Nanobody variants against a YcfA family protein

Target, a bacterial YcfA family protein: MRIVRPRKDVETALENKGFRKNNNDHRKFVYYSLSGKKTSIWTKTSHGTSHKDISLDNLKKMAKQCRLTLQDFCDLLDCPLSREEYEQRMVSGGYIMLKQI

Starting nanobody, numbered sequentially along the chain: QVQLQESGGGLVQPGGSLRLSCAASGFTFSSYVMSWVRQAPEKGLEWVSTITDDGRRTYYKDSVKGRFTVSRDNAKNTLYLQMNSLKPEDAAQYYCARLNVDSDGGILRNIDLRGQGTQVTVSS

Backbone model:
Amino acid sequence: MRIVRPRKDVETALENKGFRKNNNDHRKFVYYSLSGKKTSIWTKTSHGTSHKDISLDNLKKMAKQCRLTLQDFCDLLDCPLSREEYEQRMVSGGYIMLKQI
Amino acid sequence: QVQLQESGGGLVQPGGSLRLSCAASGFTFSSYVMSWVRQAPEKGLEWVSTITDDGRRTYYKDSVKGRFTVSRDNAKNTLYLQMNSLKPEDAAQYYCARLNVDSDGGILRNIDLRGQGTQVTVSS
Repeated sequence: MRIVRPRKDVETALENKGFRKNNNDHRKFVYYSLSGKKTSIWTKTSHGTSHKDISLDNLKKMAKQCRLTLQDFCDLLDCPLSREEYEQRMVSGGYIMLKQI
Repeated sequence: QVQLQESGGGLVQPGGSLRLSCAASGFTFSSYVMSWVRQAPEKGLEWVSTITDDGRRTYYKDSVKGRFTVSRDNAKNTLYLQMNSLKPEDAAQYYCARLNVDSDGGILRNIDLRGQGTQVTVSS
């Protein structure tokens, strides 16, 4: 598990997993379902970090916002946790509503 | 008349398999998100699985993931649940459920039609 991560790498990984940048806050990323619908799941890359790197403490905050453990959040970013599996967990946990799938 | 009818339940040993079917009639089946839900004696209704109207996305309760597979055949107006590696805790009355997707909230709060159910019994 990496202690710090480049902000751009985290943002790219989030976009590859279905998160989209917010139009009014470019550090906010909102998850869109596999059907393309906006959900209430979001995170920010601006949790008090420098412009270049995201600290472990801020990764923990992002993981909580994404309704994941830190390890599962890192797996989301690093590929082992697919977007399909992520959405499965969010539906099972009640974080994604019927109208969003 | 609008109807859902489940079938395929029965008695199996632990580790066994069953395939449930649900025949839909009287409505446009292909327009609805569908779920399987279950109820054991003196227990509340429990969500098992959901499939989108076009069948492209499926969702499962954690305890059945990897063992159960939901599918649908929209040409035959039929919903299926393949249940493998059955456990005693899976024993329940299983219901096919039509969901009202225009509402907020979770799956159990959005059932607008269900059948009479089919019994699954798992015995040693």

All structures and binding effects were computed, not measured, and could be mistaken.

1. The first candidate changed Y to L at position 59, in CDR2, and was predicted to lose affinity for the target. The binder's Y59 had hydrogen-bonded to target E87 and rested against target E87, Q88, V91 and I101. Leucine has neither the hydroxyl nor the broad ring, which probably mattered, although no reliable bound structure emerged to show it. The starting design remained the running best.

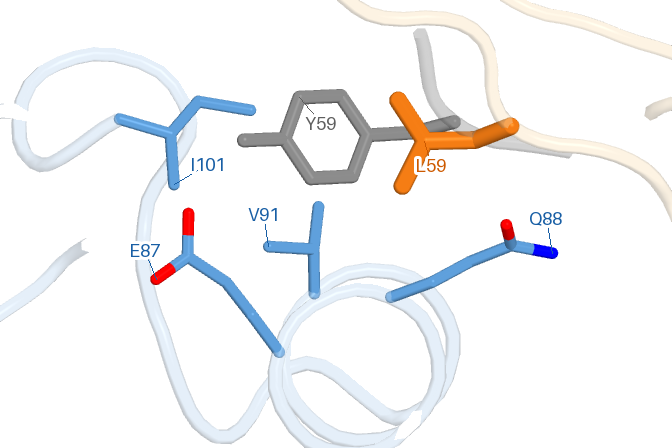
Y to L at position 59 beside target E87, Q88, V91 and I101, with the old side chain in gray, the new one in orange and target residues in blue. These views use one predicted model apiece and draw its polar contacts as dashes; the description keeps to bonds found in a majority of the models.

2. After T to Y at position 52 and Y to F at position 59, the binder showed a predicted loss in affinity. In CDR2, T52 had only grazed target I101, while Y59 had supplied a hydrogen bond to target E87 that phenylalanine cannot make. The candidate could not be placed on the target with confidence. The missing hydroxyl, the added bulk at 52 or both could have been responsible, and neither mutation was kept.

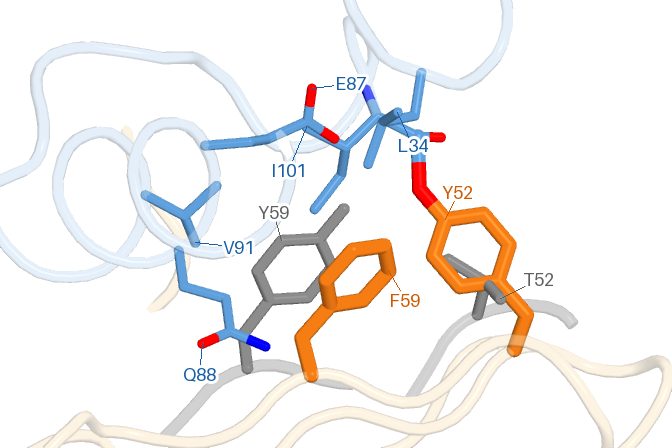
T to Y at position 52 and Y to F at position 59, with target L34, E87, Q88, V91 and I101.

3. With D to Y at position 53, the binder was expected to bind less tightly. D53, in CDR2, had made no consistent contact with the target, and the variant's binding mode was uncertain, so contacts did not explain the loss. An effect on the loop's own shape was one possibility. D53 stayed.

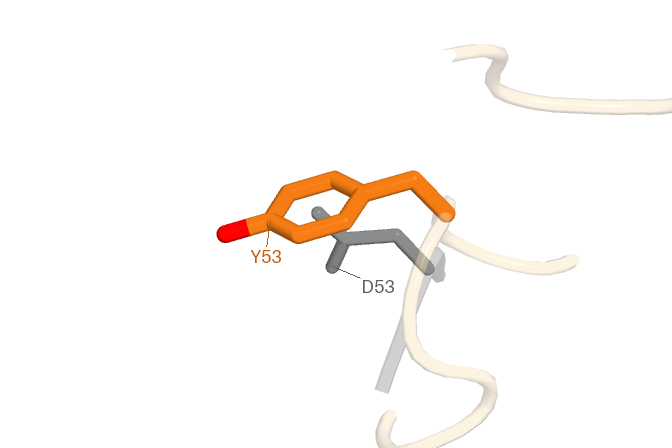
D to Y at position 53, with no target residue near enough to be drawn.

4. The computed verdict on N to S at position 110 was improved binding. N110, in CDR3, had pressed against target L98, whereas the smaller serine only brushed it. Less contact was therefore no handicap, perhaps because a polar amide had been a poor neighbour for a hydrophobic leucine. This candidate became the running best.

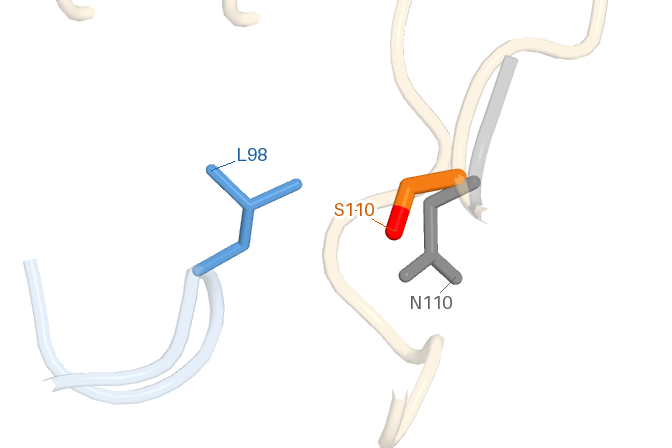
N to S at position 110, beside target L98.

5. The variant with R to Y at position 57 was predicted to gain affinity. Both residues at this CDR2 position hydrogen-bonded to the backbone of target L34 and lay against L34 and S35, in a target loop. The contacts alone did not account for the gain, but a rigid ring may have covered the leucine at less cost than a flexible, charged arginine. Y57 was carried forward.

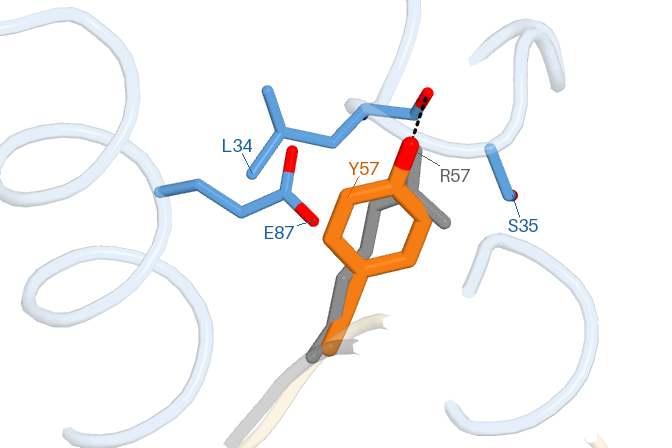
R to Y at position 57, with target L34, S35 and E87.

6. After T to L at position 50 and L to F at position 99, modelled affinity was about level with the running best. In CDR2, position 50 exchanged a faint touch on target I101 for packing against target L98. In CDR3, F99 met target L98 as the leucine had. Elsewhere, the hydrogen bond from binder D62 to target S92 disappeared, so gains and losses may have cancelled. Neither mutation was adopted.

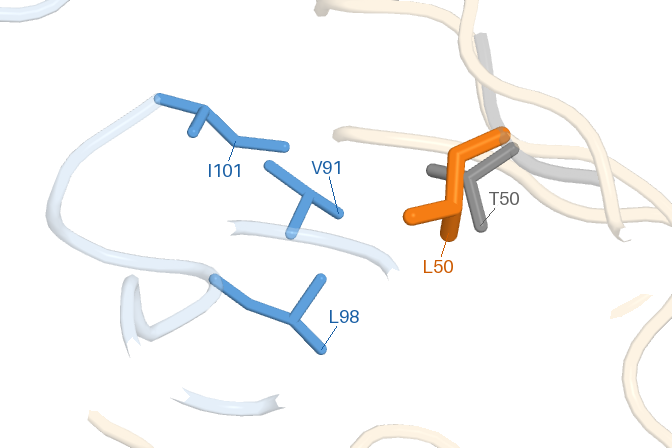
T to L at position 50, with target V91, L98 and I101.

7. With I to F at position 107 and S to G at position 110, both in CDR3, the binder was expected to bind much more tightly. I107 had scarcely reached target V91, but F107 lay across the hydrophobic side chains of target V91, L98 and I101. Position 110 stayed in marginal contact with target L98. Better coverage of that patch was a plausible explanation, though the two mutations were not tested apart. Both entered the running best.

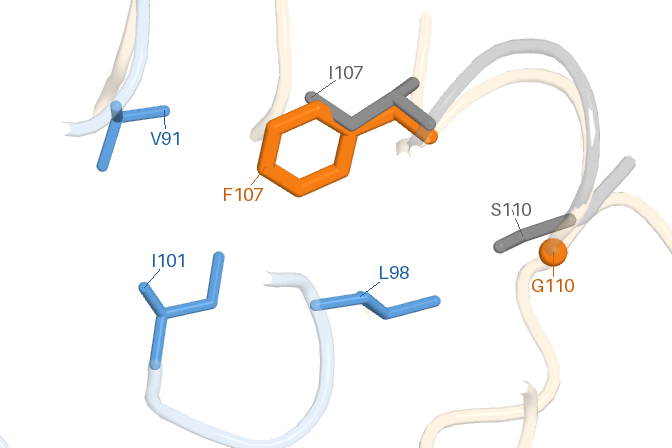
I to F at position 107 and S to G at position 110, with target V91, L98 and I101.

8. For L to I at position 99 with D to G at position 102, the predicted verdict was greatly reduced binding. Within CDR3, I99 still sat against target L98, while position 102 lost only a glancing contact with target K99. Such small differences did not explain so large a drop. Branching nearer the backbone at 99, or added flexibility and a lost charge at 102, might have unsettled the loop. Both mutations were dropped.

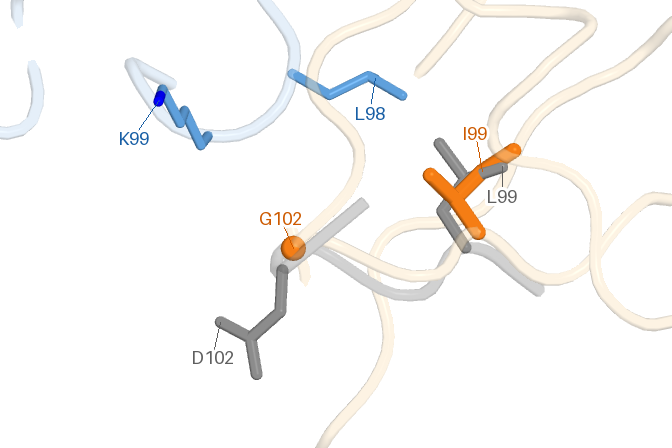
L to I at position 99 and D to G at position 102, with target L98 and K99.

9. The candidate carrying F to Y at position 107 was predicted to lose affinity. Tyrosine preserved the contacts with target V91, L98 and I101 and added a hydrogen bond to the backbone of target I96. That bond apparently did not repay the cost of taking a hydroxyl out of water and fitting it into hydrophobic surroundings. F107 was retained.

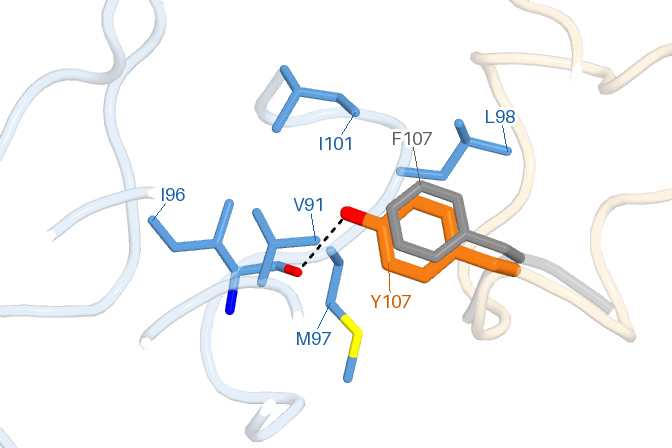
F to Y at position 107, with target V91, I96, M97, L98 and I101.

10. After G to A at position 106, the binder showed roughly the same computed affinity as the running best. This CDR3 position skimmed target M97 both before and after. There seemed to be room for a methyl group but little for it to gain, and the running best kept G106.

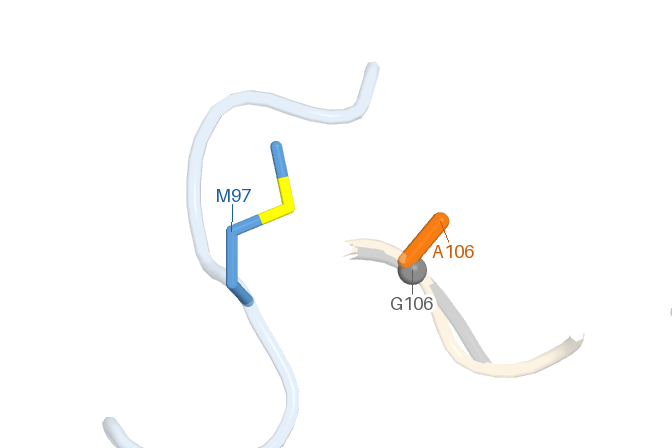
G to A at position 106, beside target M97.

11. With Y to D at position 59 and D to I at position 102, the binder was expected to bind far less tightly. Y59 had hydrogen-bonded to target E87 and packed against target E87, V91 and I101, while D102 had lightly touched target K99. No dependable arrangement of the new complex was obtained. Aspartate at 59 would remove the ring and bring a negative charge near target E87, but its share of the loss could not be separated from that of I102. Neither was kept.

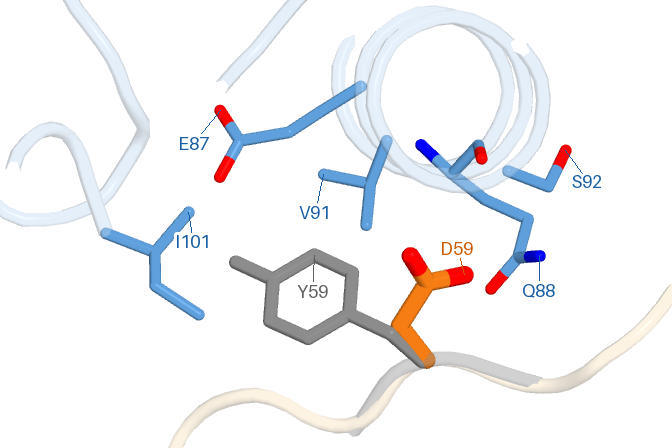
Y to D at position 59, overlaid on the earlier design's pose, with target E87, Q88, V91, S92 and I101.

12. The modelled verdict on T to K at position 58 was essentially unchanged binding. Although it lay between Y57 and Y59 in CDR2, this residue made only slight contact with target Q88 as either threonine or lysine. Its side chain probably faced mostly toward solvent, where extra length and charge mattered little. T58 stayed.

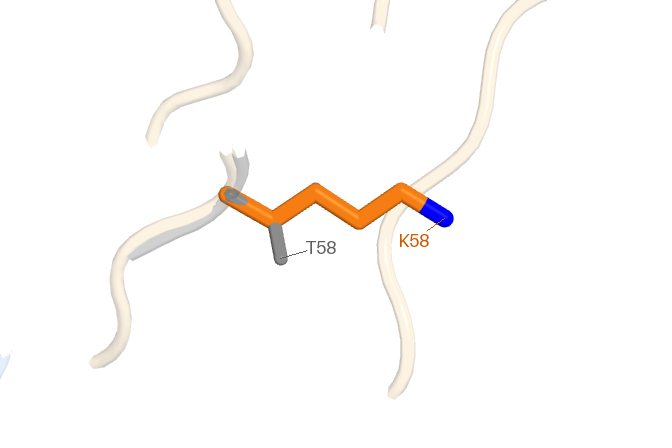
T to K at position 58, with no target residue within drawing range.

13. The variant with Y to H at position 59 was predicted to lose a great deal of affinity. Histidine still hydrogen-bonded to target E87 and contacted target V91 and I101, but it no longer packed against E87. This suggested that the hydrogen bond alone was insufficient, and that the larger, less polar tyrosine ring fitted this face of the target helix better. Y59 was retained.

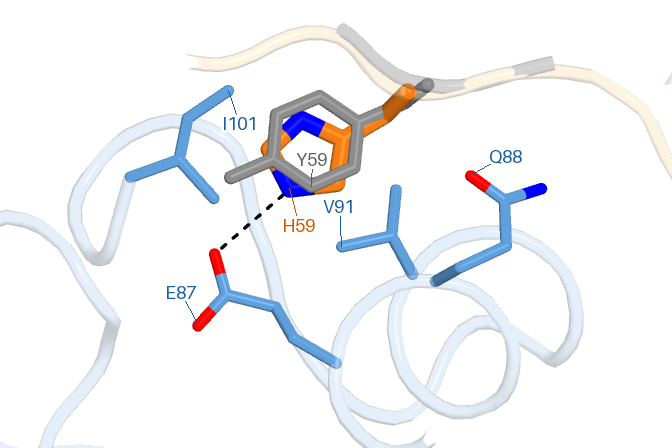
Y to H at position 59, with target E87, Q88, V91 and I101.

14. After V to Q at position 33, in CDR1, the binder showed a computed loss in affinity. Valine had just reached target L98, whereas glutamine leaned on target I101 and hydrogen-bonded to its backbone. The added contacts did not explain the loss. Immobilising a long polar side chain beside a hydrophobic patch may have cost more than they returned. The mutation was set aside.

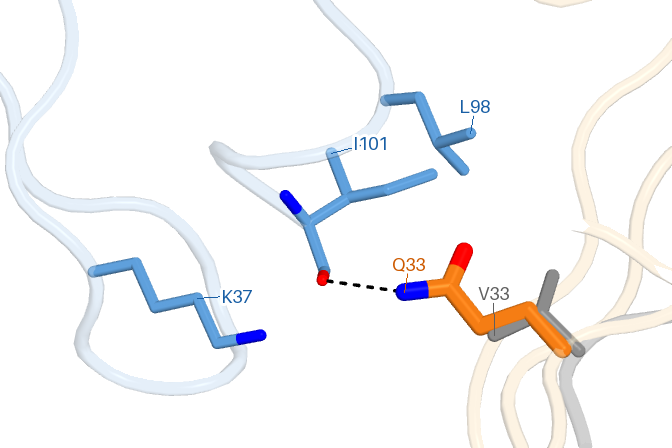
V to Q at position 33, with target K37, L98 and I101.

15. With V to P at position 101 and G to S at position 110, the binder was expected to bind more tightly. Binder V101 had grazed target L98 and K99, and proline grazed only K99. Position 110 remained at the fringe of target L98. These contacts offered no clear reason for the gain. Proline may have stiffened CDR3 in a useful shape, and replacing glycine could have done likewise. The pair was carried into the running best.

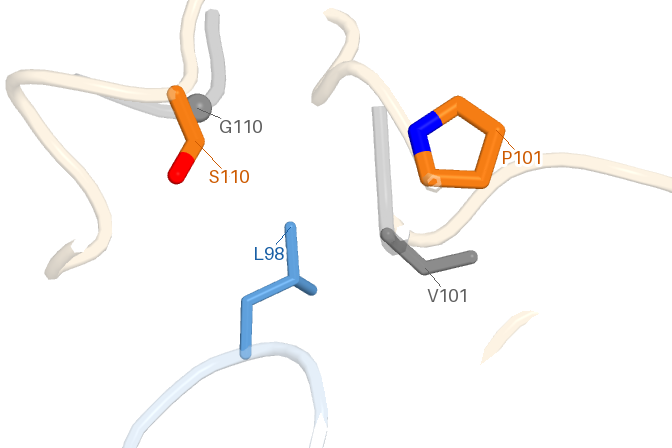
V to P at position 101 and G to S at position 110, with target L98.

16. The predicted verdict on L to W at position 99 was sharply reduced binding. Tryptophan still met target L98, but binder V33 lost its packing against that residue, and binder F107 lost its packing against target I101. The bulky indole probably displaced its neighbours from the hydrophobic patch. L99 was kept.

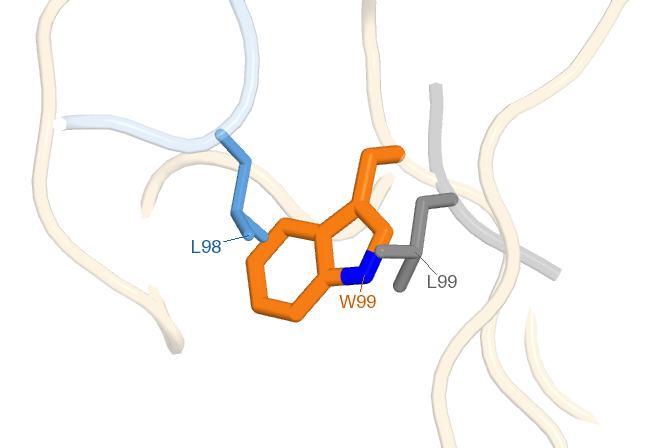
L to W at position 99, beside target L98.

The best design overall was candidate 15: QVQLQESGGGLVQPGGSLRLSCAASGFTFSSYVMSWVRQAPEKGLEWVSTITDDGRYTYYKDSVKGRFTVSRDNAKNTLYLQMNSLKPEDAAQYYCARLNPDSDGGFLRSIDLRGQGTQVTVSS

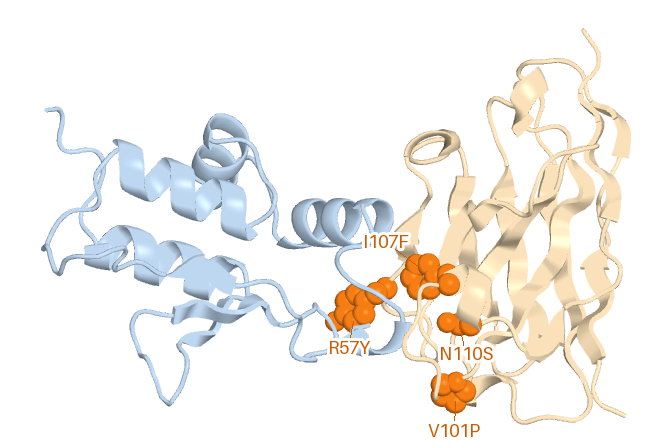
The whole final complex, with the target in pale blue, the binder in pale orange and side chains that differ from the start as orange spheres.

This design differed from the start by R to Y at position 57, V to P at position 101, I to F at position 107 and N to S at position 110. It was predicted to bind far better than the starting nanobody, and its interface was modelled with confidence.

The predictions favored close hydrophobic coverage of target V91, L98 and I101. Binder F107 spanned that patch, with V33 and L99 against target L98 and T52 against target I101. In CDR2 they favored tyrosine at 57, on the target loop at L34 and S35, and tyrosine at 59, where ring packing accompanied a hydrogen bond to target E87. Every candidate that replaced Y59 fared worse. In CDR3, serine was preferred to asparagine at 110, and P101 with S110 was preferred to V101 with G110.

Other contacts surrounded this centre, though their positions were never varied. In the binder's framework, W47 packed against target S92, D62 hydrogen-bonded to the same serine, the Y60 backbone hydrogen-bonded to target Q88, and K65 formed a salt bridge with target E85. In CDR3, D104 formed a salt bridge with target K99.

The predictions argued against tryptophan at binder position 99, tyrosine at 53, and isoleucine at 99 combined with glycine at 102. They also disfavored adding polar groups at 33 or 107, where nonpolar side chains did better even though the polar replacements made new hydrogen bonds to the target's backbone.